The target is a cyclic nucleotide-binding domain-containing protein from Nitrospinota, possibly just one domain of it.

Target sequence: MSLKDTPTIQRYADGDIIVSEGIVSNNAFIIIEGKVNVTKKVDKKSVLINTLKAGDVFGEMGLISQTVRSASVVAVGNVTIGVIEKEQFNRLVEQLPDDVRLVVKALVDRLRFTSEQLSRIGLELEKTRSVISSFSINQ

The site is a largely hydrophobic, mostly helical surface that continues along the target's long C-terminal helix. The starting design was a 68-residue minibinder with two helices.

Starting sequence: HHYSPSFRALVAAMVRIQERPDRYIRRQIRSLRAELRRNAPHEGNPVVREYNRRLRAIIRMYEATLAQ

Nothing here was measured: all structures were modelled, and each binding change reflects how a structure predictor rated that variant's interface.

The first candidate combined H42->V, at a binder loop residue without steady target contact, with R54->E, whose arginine lay against target T128. Computed binding went down sharply. No reliable pose emerged. Reversing a charge near target E124 may have caused repulsion, but the substitutions were not separated.

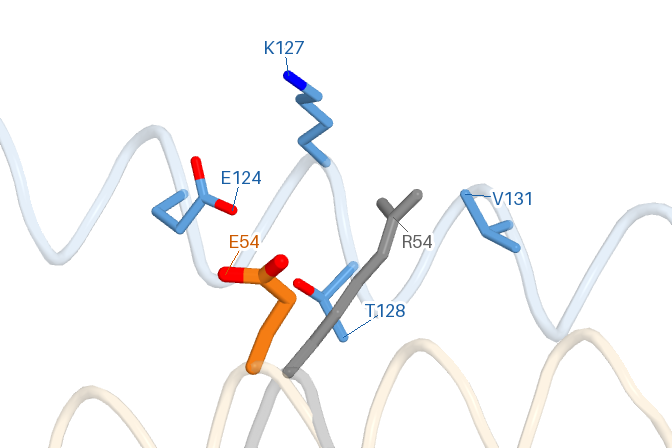
R54->E overlaid on the earlier pose near target E124, K127, T128 and V131, with the old side chain gray, the new one orange and target residues blue. Only one of the repeated predictions is pictured each time, with dashes for its possible hydrogen bonds; the text follows the consensus of the predictions, so the two can differ.

Next came M14->L and I17->R in the binder's first helix, where methionine touched target L111 and isoleucine touched target E60. The pair was predicted to be beneficial and became the current lead. L14 kept L111 and added target E60, I64 and F89, while R17 reached target M61 and formed a salt bridge with E60. Both snugger packing and charge pairing may have contributed.

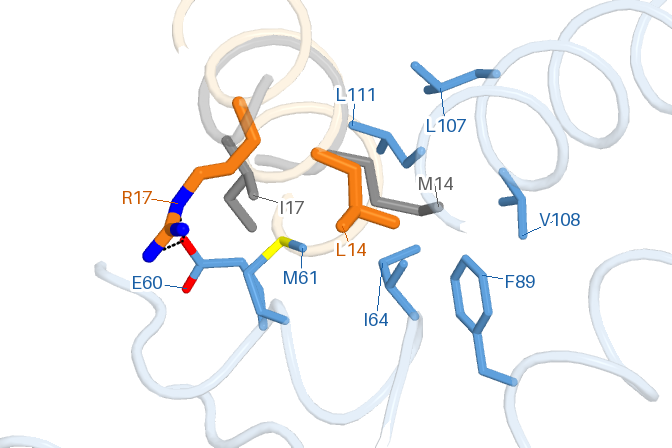
M14->L and I17->R among target E60, M61, I64, F89 and L111.

I25->Y changed a first-helix residue resting on target L118. It was expected to hurt badly. Tyrosine still met L118, but binder P21, D22 and Y24 lost their respective contacts with target T114, R110 and L118. The larger ring probably displaced this stretch of helix.

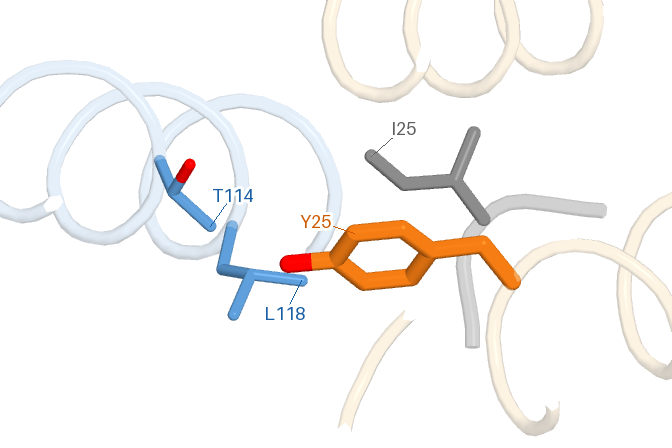
I25->Y beside target T114 and L118.

R17->I and E35->S replaced the binder residues forming salt bridges to target E60 and R129. This candidate was inferior by the score. I17 packed against target E60, M61 and L111, but S35 had no stable partner and binder Y51 lost its hydrogen bond to R129. Extra hydrophobic contact apparently could not offset the lost polar interactions.

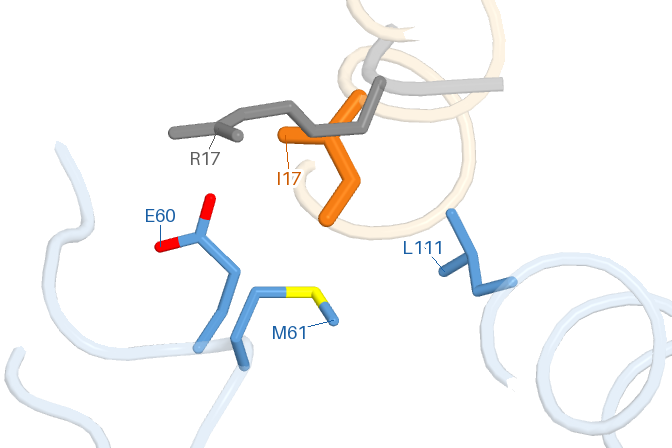
R17->I with target E60, M61 and L111.

Another candidate paired L14->W, in the pocket of target E60, I64, F89 and L111, with E35->A, at the bridge to target R129. Computed binding fell. Tryptophan added target L63 and a hydrogen bond to the E60 backbone, yet binder F7 and L10 lost some packing, and A35 made no lasting contact. Crowding, the missing bridge or both could have been responsible.

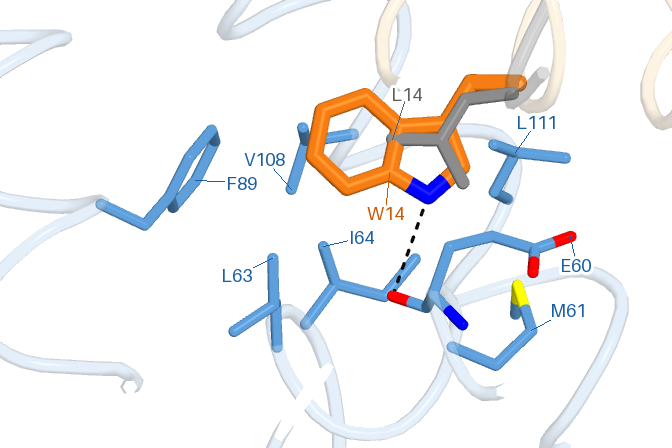
L14->W amid target E60, L63, I64, F89 and L111.

L14->A altered the same pocket residue, alongside Q68->K at the binder's tail, which touched target F113. The combination was predicted to be deleterious. Lysine kept F113, whereas alanine only grazed target L111, suggesting an underfilled pocket.

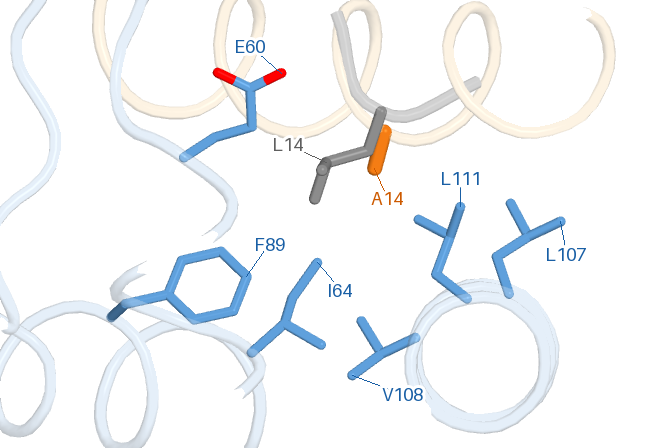
L14->A facing target E60, I64, F89 and L111.

That leucine was also changed by L14->N, together with Y62->F in the second helix, where tyrosine lay on target L118 and I121. Computed binding went down. F62 held both contacts, but N14 retained only target L111. A polar amide probably suited the greasy pocket poorly.

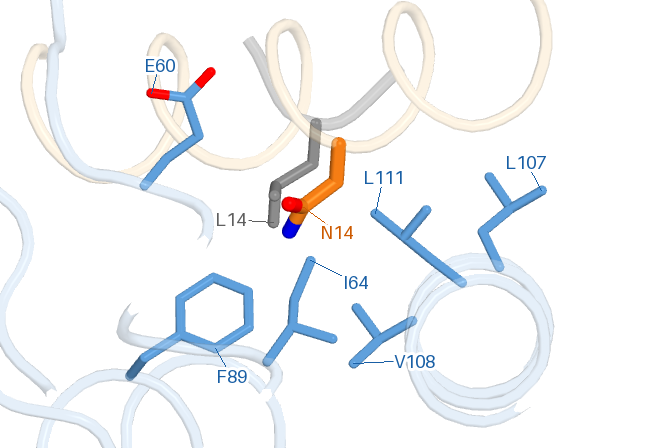
L14->N near target E60, I64, F89 and L111.

F7->W and R54->Y changed binder residues touching, respectively, the target's F89, L92, V93 and L96 patch and its T128. The candidate was far inferior by the score. The model could not place it with confidence, so whether either bulky ring clashed remained unknown.

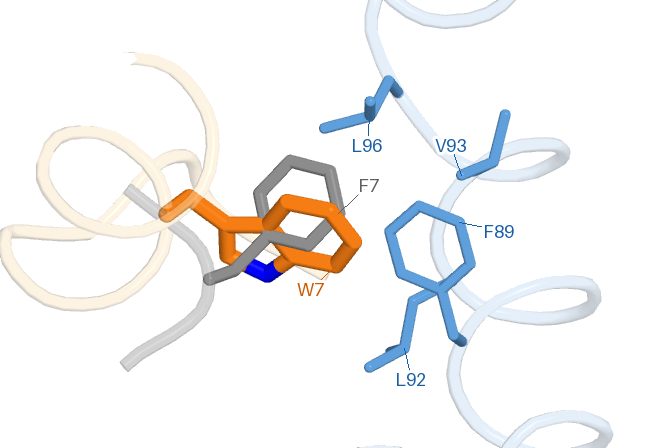
F7->W by target F89, L92, V93 and L96.

V11->M and V47->L followed, at a first-helix valine touching target F89 and a second-helix valine just brushing target I132. Together they were expected to help, and this became the current lead. M11 added target V104 and L47 settled against target F135, although binder F7 lost target F89, L92 and V93. The longer side chains plausibly reached surface that valine could not.

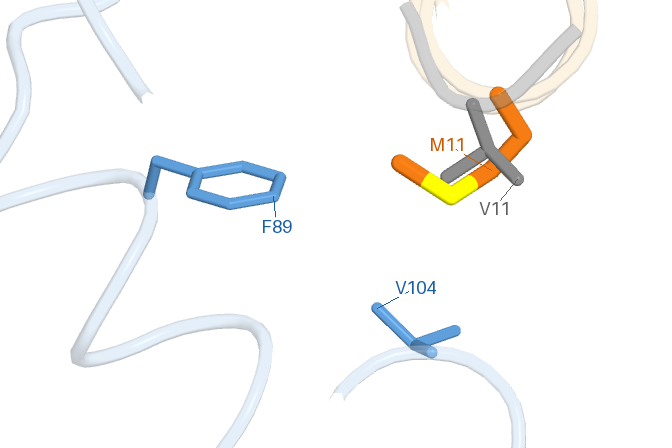
V11->M with target F89 and V104.

L47->Y and Y62->M replaced the binder residues lying on target F135 and on target L118 and I121. The change was predicted to be deleterious. Y47 stayed on F135, while M62 kept only I121. Losing the ring's cover over L118 was a possible cause, though Y47 could have contributed.

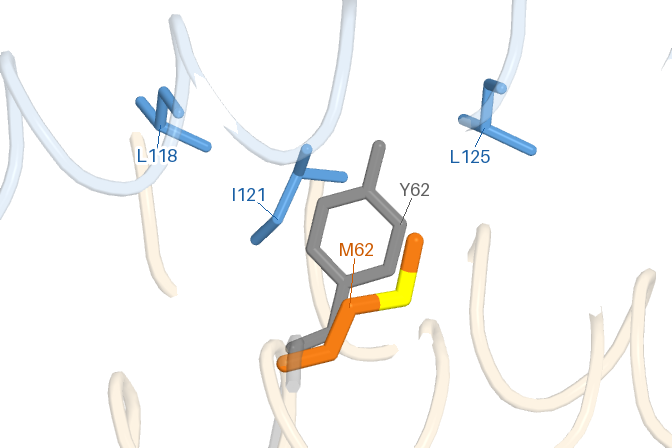
Y62->M near target L118, I121 and L125.

V15->L lengthened a binder residue that scarcely reached target L107. It was predicted to be neutral and was not kept. Leucine did pack against L107, but that contact evidently added little.

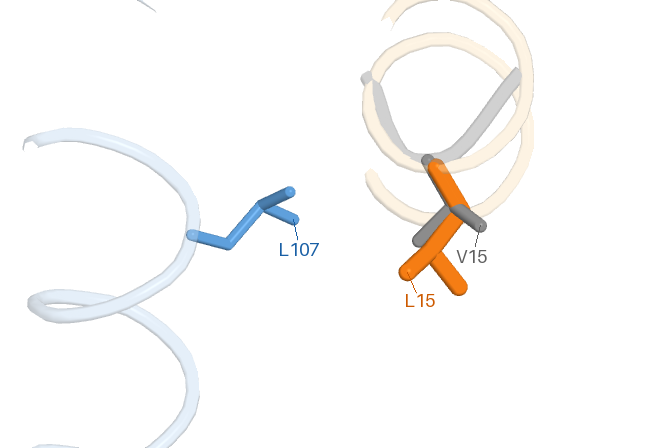
V15->L beside target L107.

Y3->F removed a hydroxyl in the binder's opening loop, where the ring touched target L96. Computed binding hardly moved, and tyrosine stayed. Phenylalanine met target V100 instead, apparently trading one hydrophobic contact for a comparable one.

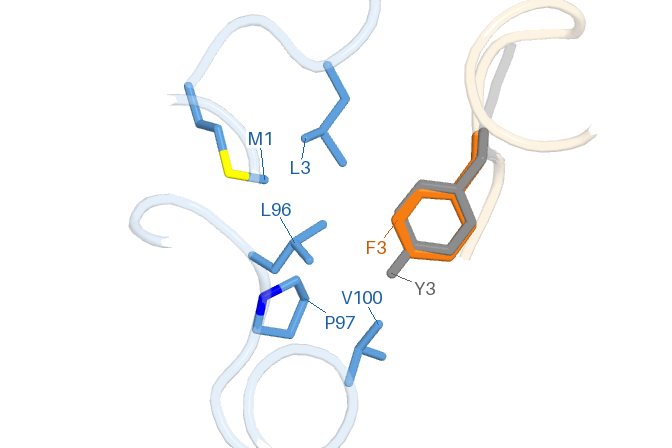
Y3->F near target L96, P97 and V100.

V15->A, at the binder's glancing contact with target L107, came with R54->H, at its contact with target T128. Computed binding dropped steeply, and no dependable pose was found. All three candidates replacing R54 had fared this way, implicating the arginine, although each carried another substitution and its T128 contact did not explain so large an effect.

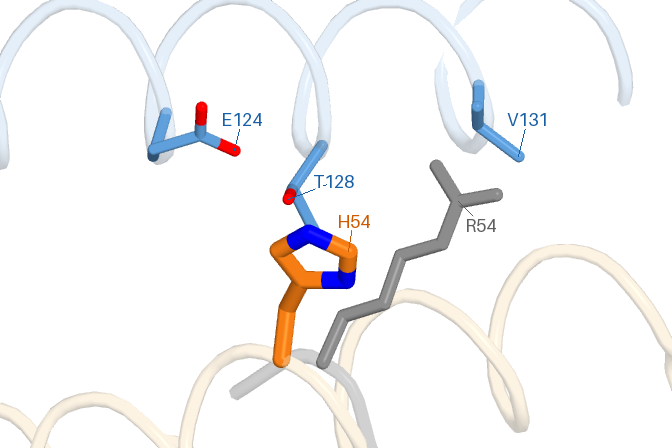
R54->H overlaid on the earlier pose near target E124, T128 and V131.

Y62->F was then tried alone, at the binder ring covering target L118 and I121. It was level with the current lead by the score and was not adopted. Both contacts persisted, suggesting that the hydroxyl was dispensable and that L14->N had driven the earlier paired loss.

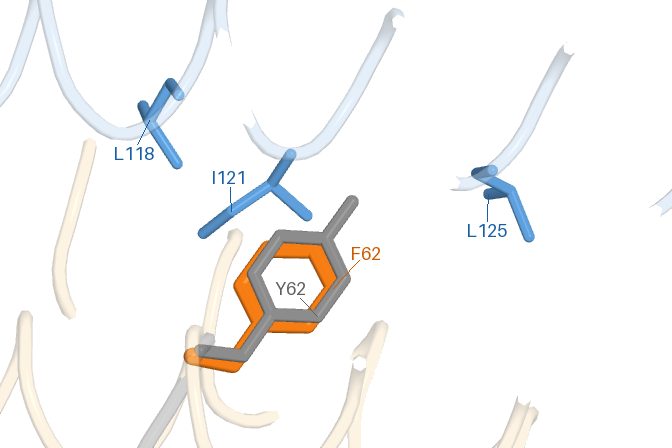
Y62->F with target L118, I121 and L125.

L10->A shortened a first-helix residue packed against target L63 and F89. It was predicted to be strongly deleterious. Alanine kept only F89, and binder F7 regaining target F89, L92 and V93 did not compensate. The substitution likely left a hydrophobic cavity.

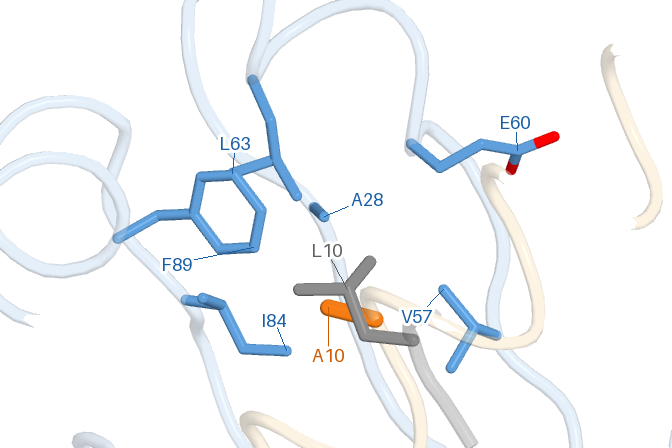
L10->A among target V57, L63, I84 and F89.

A13->S added a hydroxyl where the binder's first helix met target V57 and E60. It was expected to hurt. Serine hydrogen-bonded to the V57 backbone but lost E60. The new bond may not have repaid the cost of burying a polar group.

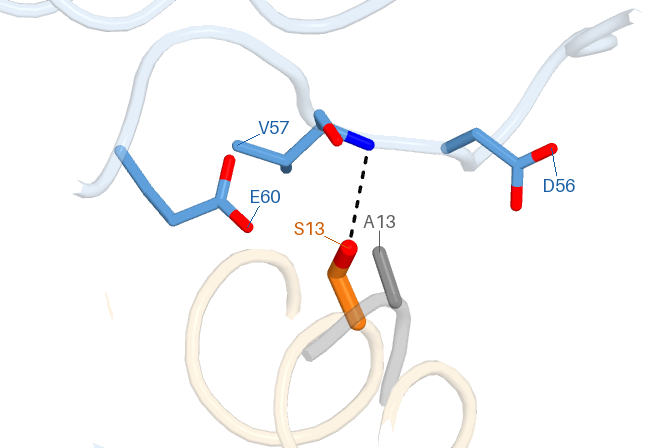
A13->S beside target D56, V57 and E60.

P21->A replaced a proline within the binder's first helix that rested on target T114. Computed binding went up, making this the current lead. Alanine only skimmed target T114 and L118, but binder Q18 gained packing on target L111 and a hydrogen bond to T114, while a few other contacts shifted. Removing proline, which disrupts helical hydrogen bonding, may have let the helix seat better.

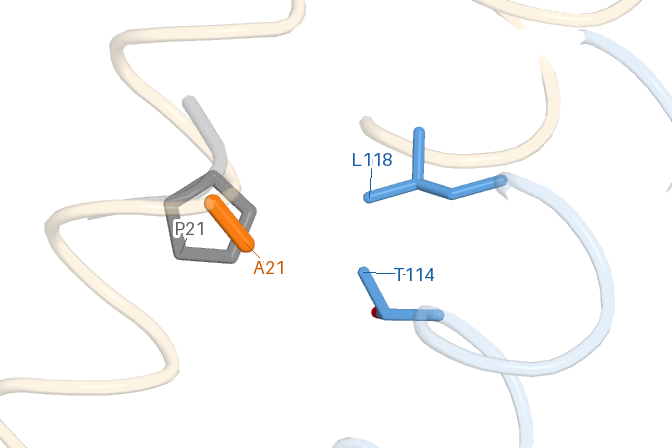
P21->A near target T114 and L118.

The best design overall carried V11->M, M14->L, I17->R, P21->A and V47->L. It was far superior to the start by the score, with a confidently predicted interface.

Final sequence: HHYSPSFRALMAALVRRQERADRYIRRQIRSLRAELRRNAPHEGNPLVREYNRRLRAIIRMYEATLAQ

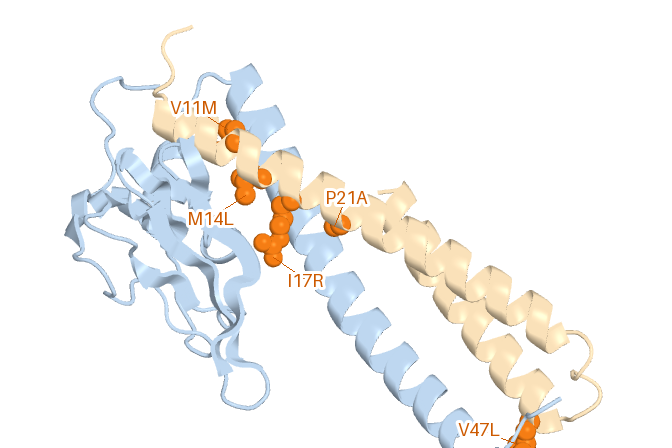
The final complex, with the target pale blue, the binder pale orange and side chains differing from the start as orange spheres.

For this target, the predictions favored medium-sized hydrophobic side chains on the binder's first helix: leucine at 10 against target L63 and F89, leucine at 14 against target I64 and L111, and isoleucine at 25 on target L118. Alanine was preferred to serine at binder position 13 and to proline at 21. Binder M11 and L47, favored as a pair, extended the packing to target V104 and F135, and either tyrosine or phenylalanine served at binder position 62.

Around that core, the favored designs paired binder R17 with target E60 and binder E35 with target R129, and retained binder R54, though none of these was tested alone. The predictions argued against shrinking binder L10 or putting tyrosine at 25 and, less directly, against tiny, polar or oversized residues at 14. An added contact or hydrogen bond was not in itself enough to raise computed binding.